# Side-chain replacements in a minibinder against an Mth938-like protein

The target was an Mth938-like domain-containing protein from Sphingomonadales.

Target sequence: MRPSPSRIEGRTADGWVVAGRLYRPALLLTQAFAGTLPRLDFAALESVQLPELEGVELLLLGTGDTLRRPPMAFTEALRPRGWRVEPMDSASAARTFNVLAAEERLVGALIL

Starting binder sequence: RQYRERFGGDDVYAVFSDEPLPDGRLYRFLFFVAVDAPDEVTVPALYFDEDRRFVGRADVRVRREGGEWRIFRIRPLR

A model of the two together, with the target as the first chain:
Amino acid sequence: MRPSPSRIEGRTADGWVVAGRLYRPALLLTQAFAGTLPRLDFAALESVQLPELEGVELLLLGTGDTLRRPPMAFTEALRPRGWRVEPMDSASAARTFNVLAAEERLVGALIL
Amino acid sequence: RQYRERFGGDDVYAVFSDEPLPDGRLYRFLFFVAVDAPDEVTVPALYFDEDRRFVGRADVRVRREGGEWRIFRIRPLR
Repeated sequence: MRPSPSRIEGRTADGWVVAGRLYRPALLLTQAFAGTLPRLDFAALESVQLPELEGVELLLLGTGDTLRRPPMAFTEALRPRGWRVEPMDSASAARTFNVLAAEERLVGALIL
Repeated sequence: RQYRERFGGDDVYAVFSDEPLPDGRLYRFLFFVAVDAPDEVTVPALYFDEDRRFVGRADVRVRREGGEWRIFRIRPLR
């Protein structure tokens, strides 16, 4: 069986709703994976180790209520995997993920 | 290639537009415009090449024509 593409259905005070389940921030989402990194805040991006996930060439980084530029170390650590990082505010990241995933693009999202 | 997308109270059009760039190749741009936006705005876009690979970001100047949003100026950023 193949998993269906995930869709971010909304945001609550406690986190993000994906396919009827609540995920506390930070949300890590691909077409085949949904999970949370509960101690990951923006400052921790410099040293975070993300799981190796398939199906990603573009990682949308939702940086909170406004766009914040991630540390270079975050982006460079992901380059060997072939993951390009595009930061944006978290609502934009969720919206963009839904549209790109529905087009079957190789996209993931890390949303704070 | 224009859909209405609603998320968390935001009401936007999600627009894909195929545009040539000066290298003569066709690229697909994705941008979002608020449903209540003025008839001409500049918005960020992501764009992809003919092999569906992510290329980068651009600022696009878009205007509403007959119920559709169309790009009339592209400024690639990275």

All structures and binding changes described here were computed predictions, not measurements.

## 1. Phe54Leu

In silico, Phe54Leu in the binder sharply lowered affinity for the target. From its loop, Phe54 had packed against target Leu58, Arg84 and Glu86 and made backbone hydrogen bonds to Glu57 and Arg84. Leucine kept the packing partners but lost the bond to Glu57. A broad, flat ring may fill this site and position the loop better than a smaller, branched side chain. The starting design was retained.

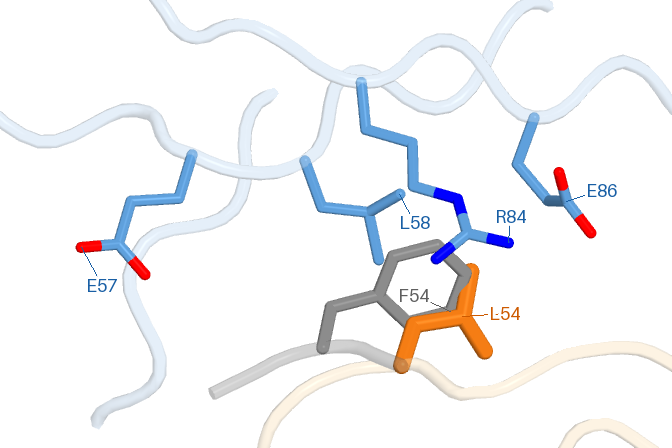
Phe54Leu near target Glu57, Leu58, Arg84 and Glu86, with the old side chain gray, the new one orange and target residues blue. These views use one predicted model apiece and draw its polar contacts as dashes; some don't hold up in repeat predictions, and the text doesn't count them.

## 2. Val55Leu

The predicted binding verdict on Val55Leu was a plain worsening, and the variant was dropped. In the binder's fifth strand, both valine and leucine made a backbone hydrogen bond to target Arg84, so the contacts did not explain the loss. One possibility is that valine, which branches close to the backbone and favors strands, held the local shape better.

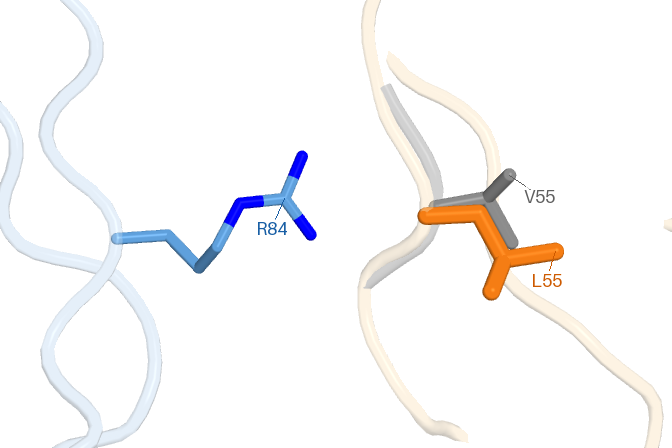
Val55Leu beside target Arg84.

## 3. Glu5Ile

Glu5Ile appeared to improve binding in the prediction. Glu5, in the binder's first strand, had formed a salt bridge with target Arg7, whereas isoleucine only grazed target Val99. So light a contact hardly accounted for the gain. Exposed salt bridges often contribute little, and isoleucine may have suited the strand better. This variant became the best design so far.

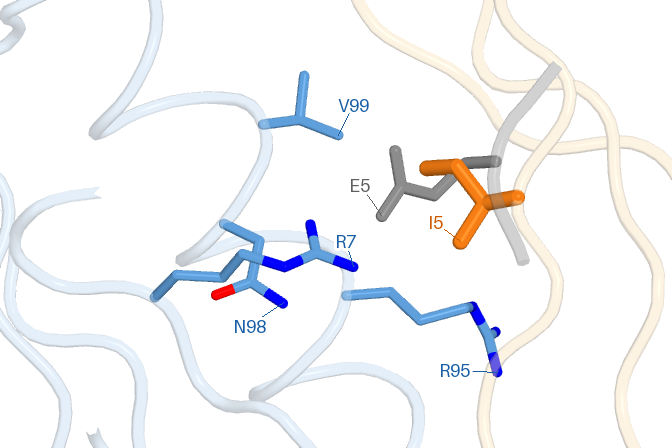
Glu5Ile with target Arg7, Arg95, Asn98 and Val99.

## 4. Arg57Asn

The computed binding outlook for Arg57Asn was strongly negative. Arg57, in the binder's fifth strand, had lain against target Glu86 and formed a salt bridge with it. The asparagine variant could not be placed reliably on the target, so its contacts were unknown. A short, neutral amide probably could not stand in for arginine's reach and positive charge. Arg57 was kept.

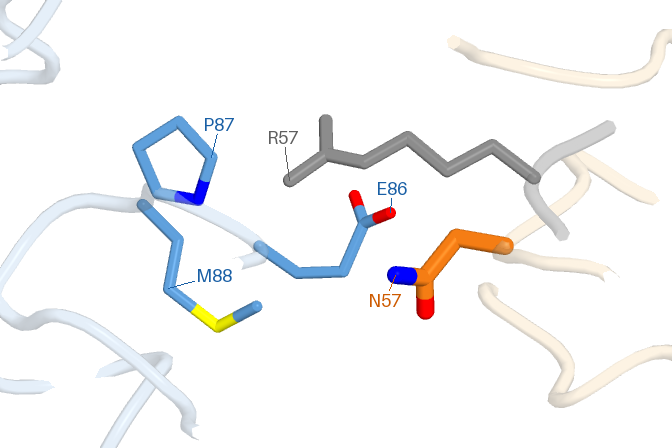
Arg57Asn, laid onto the earlier design's pose, near target Glu86, Pro87 and Met88.

## 5. Phe54Leu with Ile5 in place

In silico, Phe54Leu greatly reduced affinity when made in the best design so far, which now carried Ile5. Here the binder's phenylalanine had packed against target Leu58, Arg84 and Glu86, with a backbone hydrogen bond to Glu57. With leucine, the model found no dependable binding arrangement. Similar losses in two backgrounds strengthened the case for an aromatic ring, and Phe54 stayed.

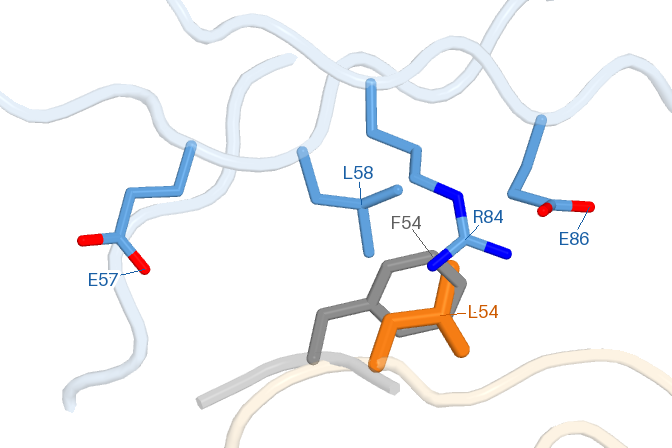
Phe54Leu with target Glu57, Leu58, Arg84 and Glu86.

## 6. Val35Pro and Val55Leu

For Val35Pro with Val55Leu, the modelled verdict was much worse binding. Binder position 35, in a loop, had no lasting target contact as either valine or proline, and position 55 kept its backbone hydrogen bond to target Arg84. The contacts therefore offered no explanation. Val55Leu had been unfavorable alone and proline may have strained the loop, but their shares could not be separated here. Neither was carried forward.

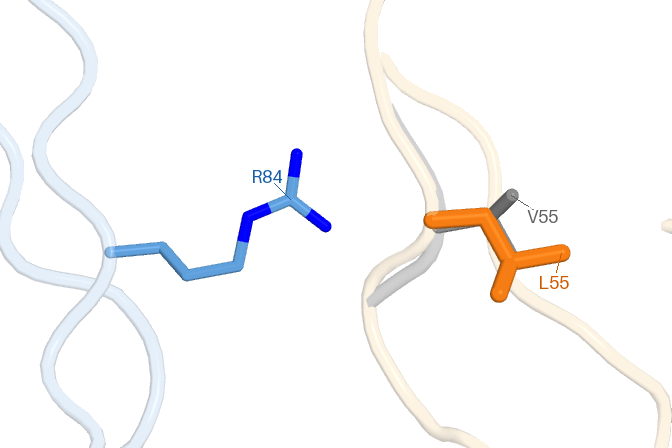
Val55Leu, one of the two replacements, beside target Arg84.

## 7. Phe54Tyr

Phe54Tyr appeared to strengthen predicted binding. Tyrosine preserved the binder's backbone hydrogen bond to target Glu57 and its packing against Leu58, Arg84 and Glu86. It also added packing against Glu57 and a hydrogen bond to Glu86. Unlike leucine, it retained the ring, and its hydroxyl group likely supplied a partner for the nearby carboxylate. This variant became the best design so far.

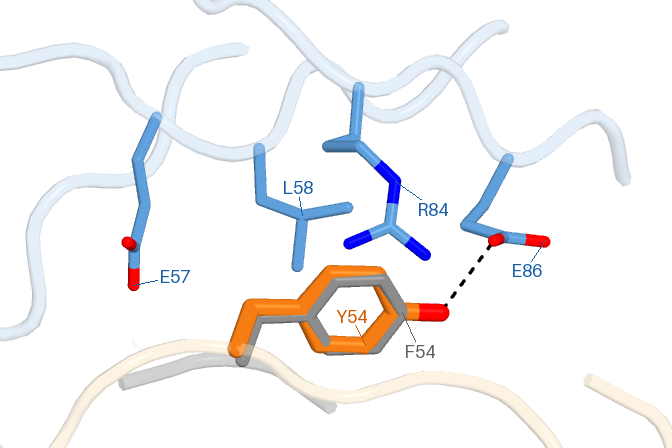
Phe54Tyr among target Glu57, Leu58, Arg84 and Glu86.

## 8. Asp10Ser

The binding outlook computed for Asp10Ser was roughly neutral. Asp10, in the binder's second strand, had formed a salt bridge with target Arg95, which serine only brushed. The charge pair evidently added little overall, perhaps because pairing two charges means giving up some of their favorable interactions with water. With no clear gain, Asp10 remained.

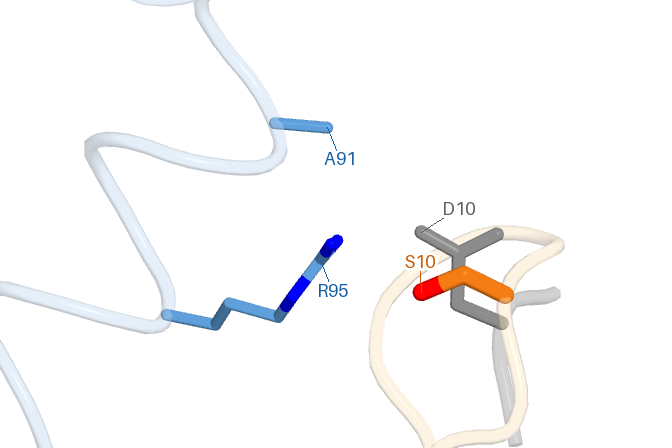
Asp10Ser near target Ala91 and Arg95.

## 9. Val12Asp

In silico, Val12Asp caused a large drop in affinity. Val12, in the binder's second strand, had lightly touched target Arg95, and aspartate made no persistent contact despite its complementary charge.

The changes spread further. Binder Phe7 lost its packing against target Ile8, Gly10 and Ala94. Meanwhile, binder Phe16 gained packing against target Leu100, binder Phe32 against target Met88, and binder Arg28 formed a salt bridge with target Glu103. Aspartate, a poor strand former, may have shifted the binder's sheet on the target. Val12 was kept.

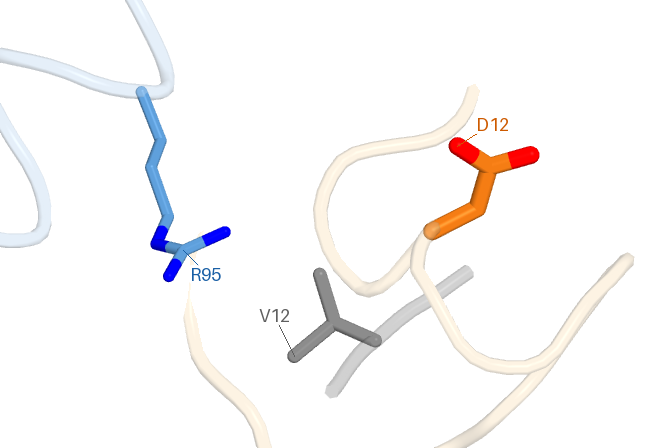
Val12Asp beside target Arg95.

## 10. Arg57Asp

Arg57Asp received a predicted verdict of far weaker binding and was discarded. It removed the binder arginine that had packed against and formed a salt bridge with target Glu86, and the resulting complex was too uncertain to interpret. Aspartate would be expected to repel Glu86. Since neutral asparagine had also fared badly, however, losing arginine was probably damaging in itself.

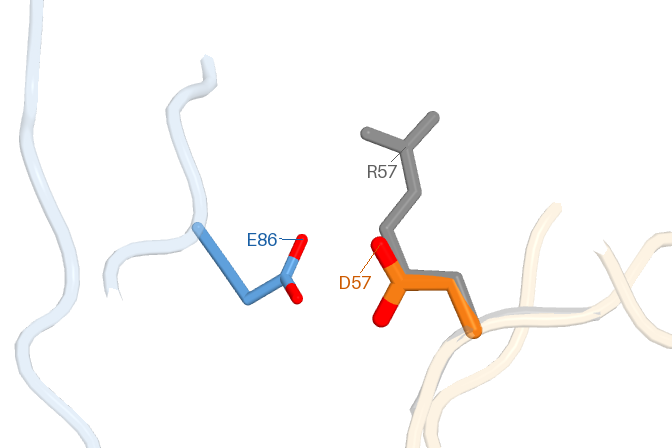
Arg57Asp, laid onto the earlier design's pose, beside target Glu86.

## 11. Arg28Lys and Leu46Tyr

Together, Arg28Lys and Leu46Tyr appeared to impair modelled binding. In the binder's third strand, Arg28 had sat close to the like charge of target Arg105, which lysine only skimmed. In the fourth strand, Leu46 had lightly touched target Leu58, Leu60, Glu86, Thr96 and Leu100. Tyrosine instead packed against Glu86 and Met88, while binder Arg57 lost its packing against Glu86. The larger ring may have crowded that arginine, although neither replacement was tested alone. Both were dropped.

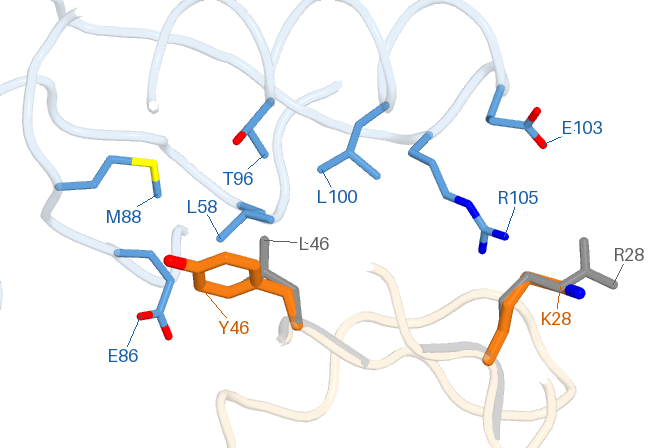
Leu46Tyr and Arg28Lys with target Leu58, Glu86, Met88, Thr96, Leu100, Glu103 and Arg105.

## 12. Arg52Gln and Arg57Asn

For Arg52Gln with Arg57Asn, the predicted outlook was very unfavorable. Binder Arg52, in a loop, had hydrogen bonded to the backbone of target Glu103 while lying near positively charged Arg105. Glutamine lost that bond and made only glancing contact with target Glu57 and Arg105.

Binder Asn57 hydrogen bonded to target Glu86 in place of the salt bridge, and binder Leu46 gained packing there, but these evidently did not compensate. Arg57Asn alone had already caused a large loss, so the effect of Arg52Gln remained unclear. Both arginines stayed.

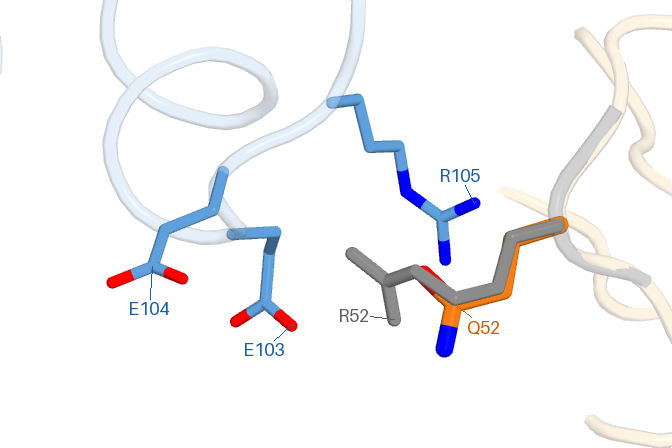
Arg52Gln, one of the two replacements, near target Glu103, Glu104 and Arg105.

## 13. Tyr3Arg and Gly8Asp

In silico, Tyr3Arg with Gly8Asp raised affinity for the target. In the binder's first strand, Tyr3 had packed against target Val99, which arginine touched only faintly. In a binder loop, Gly8 had made no regular target contact, whereas aspartate packed against target Arg11 and Ala91 and formed a salt bridge with Arg11. That new charge pair was a plausible source of the gain, but no variant isolated it. Both replacements entered the best design so far.

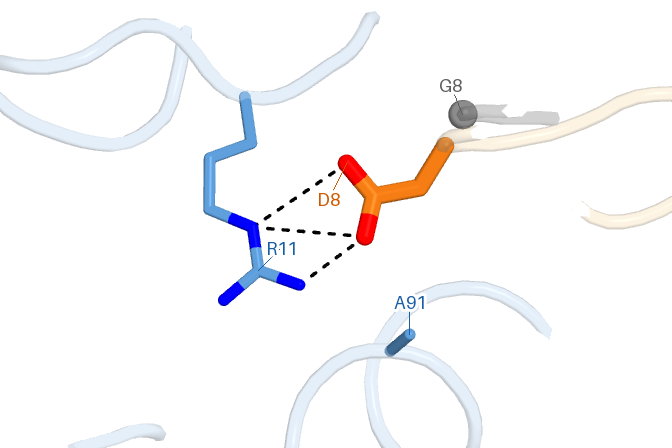
Gly8Asp, one of the two replacements, beside target Arg11 and Ala91.

## 14. Phe48Gln and Arg52Leu

The computed verdict on Phe48Gln with Arg52Leu was a steep decline in binding. Phe48, in the binder's fourth strand, had packed against target Leu100 and Arg105, both of which glutamine merely grazed. Binder Leu52 packed against Arg105 but lacked Arg52's hydrogen bonds, one to the backbone of target Glu103 and one through its own backbone to Arg105.

Binder Leu46 gained packing against target Glu86. That gain and the removal of a like-charge pair were apparently outweighed by losing aromatic packing, hydrogen bonds or both. Neither replacement was kept.

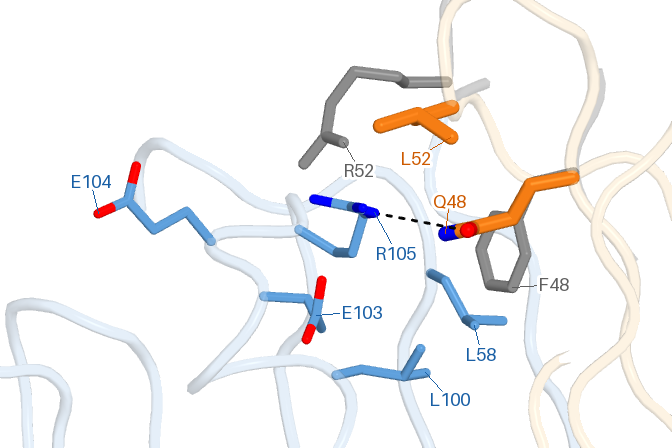
Arg52Leu and Phe48Gln with target Leu58, Leu100, Glu103, Glu104 and Arg105.

## 15. Leu46Ile

Leu46Ile appeared to weaken binding in the model. Isoleucine retained the binder's light contacts with target Thr96 and Leu100 but lost those with Leu58, Leu60 and Glu86. Binder Tyr54 also stopped packing against target Glu57. Because the two side chains are the same size, shape was the likely cause, with isoleucine branching nearer the backbone. Leucine, which had also fared better than the tyrosine-containing variant, was retained.

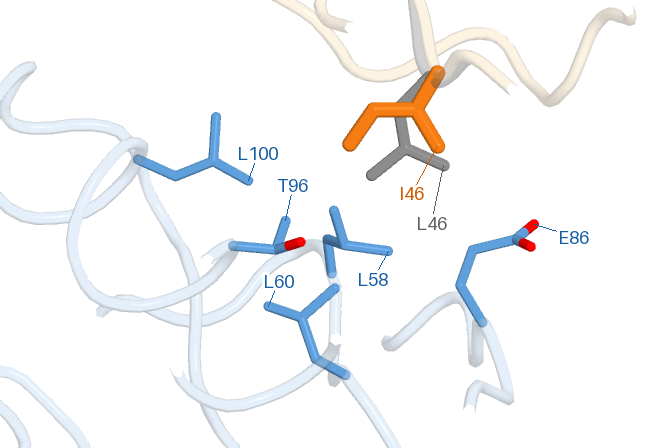
Leu46Ile among target Leu58, Leu60, Glu86, Thr96 and Leu100.

## 16. Leu30Val

Leu30Val had an essentially neutral predicted binding outlook. Leu30, in the binder's third strand, had packed against target Val99 and Leu100, while the shorter valine reached only Leu100. Elsewhere, binder Arg1 gained a salt bridge with target Glu103. The changes may have offset each other, or this position may simply tolerate a smaller hydrophobic residue. The best design so far kept leucine.

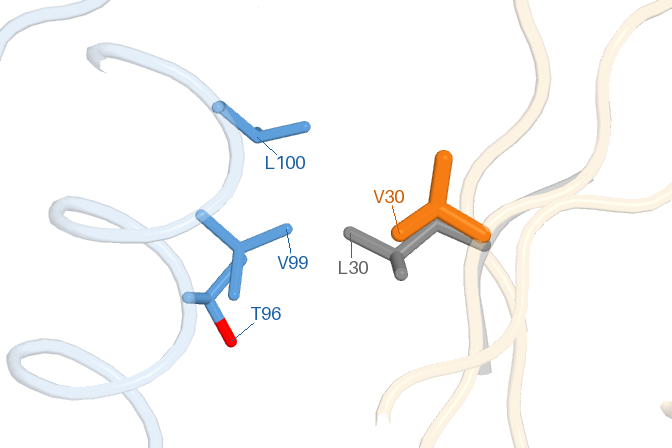
Leu30Val near target Thr96, Val99 and Leu100.

## 17. Phe7Val

In silico, Phe7Val lowered affinity for the target. From the binder's first strand, Phe7 had packed against target Ile8, Gly10, Trp16, Ala94 and Arg95, bridging strand and helix surfaces. Valine retained only Arg95, against which binder Ile5 now also packed. The small side chain probably left uncovered a largely nonpolar patch that the ring had filled. Phe7 stayed.

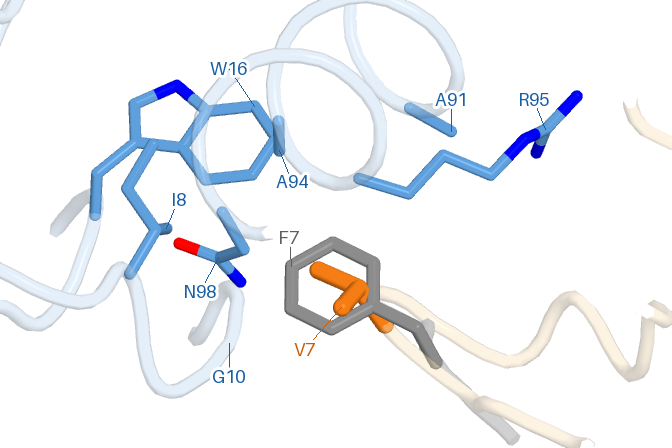
Phe7Val with target Ile8, Gly10, Trp16, Ala91, Ala94, Arg95 and Asn98.

## 18. Arg3Lys

The predicted verdict on Arg3Lys was that binding held about steady. Binder Arg3 had only brushed target Val99, and lysine made no consistent target contact. Exchanging one long, positive side chain for another probably mattered little at such a peripheral position. Arginine was retained.

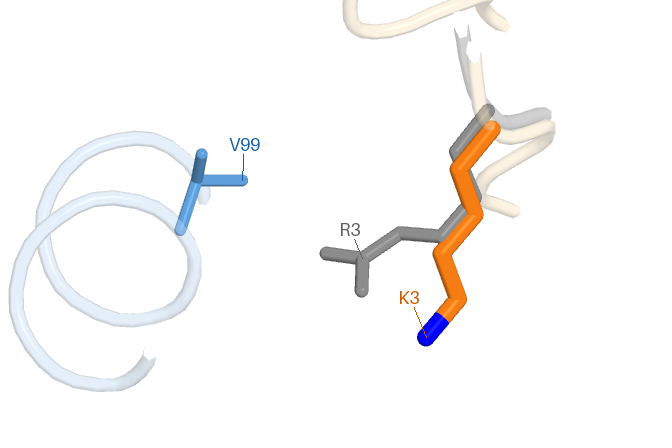
Arg3Lys near target Val99.

## What the predictions favor for this target

The best design overall was variant 13, carrying Tyr3Arg, Glu5Ile, Gly8Asp and Phe54Tyr. It was predicted to bind far better than the starting design, with a confidently modelled interface.

Final binder sequence: RQRRIRFDGDDVYAVFSDEPLPDGRLYRFLFFVAVDAPDEVTVPALYFDEDRRYVGRADVRVRREGGEWRIFRIRPLR

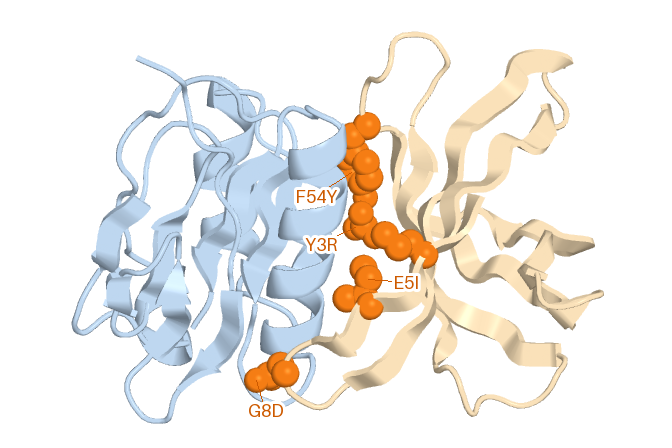
The final complex, with the target pale blue, the binder pale orange and side chains that differ from the start shown as orange spheres.

Around target Leu58, Arg84 and Glu86, the predictions favored an aromatic ring at binder position 54, preferably tyrosine with its extra hydrogen bond, and a long, positive arginine at 57 to pair with Glu86. Valine at 55 and leucine at 46 were preferred to close chemical relatives.

Near target Trp16 and Ala94, they favored a large ring at binder position 7. Valine suited position 12 beside target Arg95, and an acidic residue at 8 complemented target Arg11, although its benefit was seen only together with Arg3. Isoleucine was preferred to glutamate at binder position 5.

Along the target helix bearing Arg95, Thr96, Val99 and Leu100, binder Phe16, Leu30, Phe32 and Phe48 supplied hydrophobic packing, with binder Arg52 hydrogen bonding just beyond. Phe16 and Phe32 were never varied, and Phe48 and Arg52 changed only in combinations, so their individual importance remained uncertain. Binder positions 3, 10 and 30 tolerated lysine, serine and valine, respectively.

The predictions argued against shrinking the rings at binder positions 7 and 54, placing a short neutral or acidic residue at 57, or putting aspartate at 12. They also cautioned against valuing all salt bridges equally, since those from binder positions 5 and 10 were dispensable while every variant lacking Arg57 fared far worse.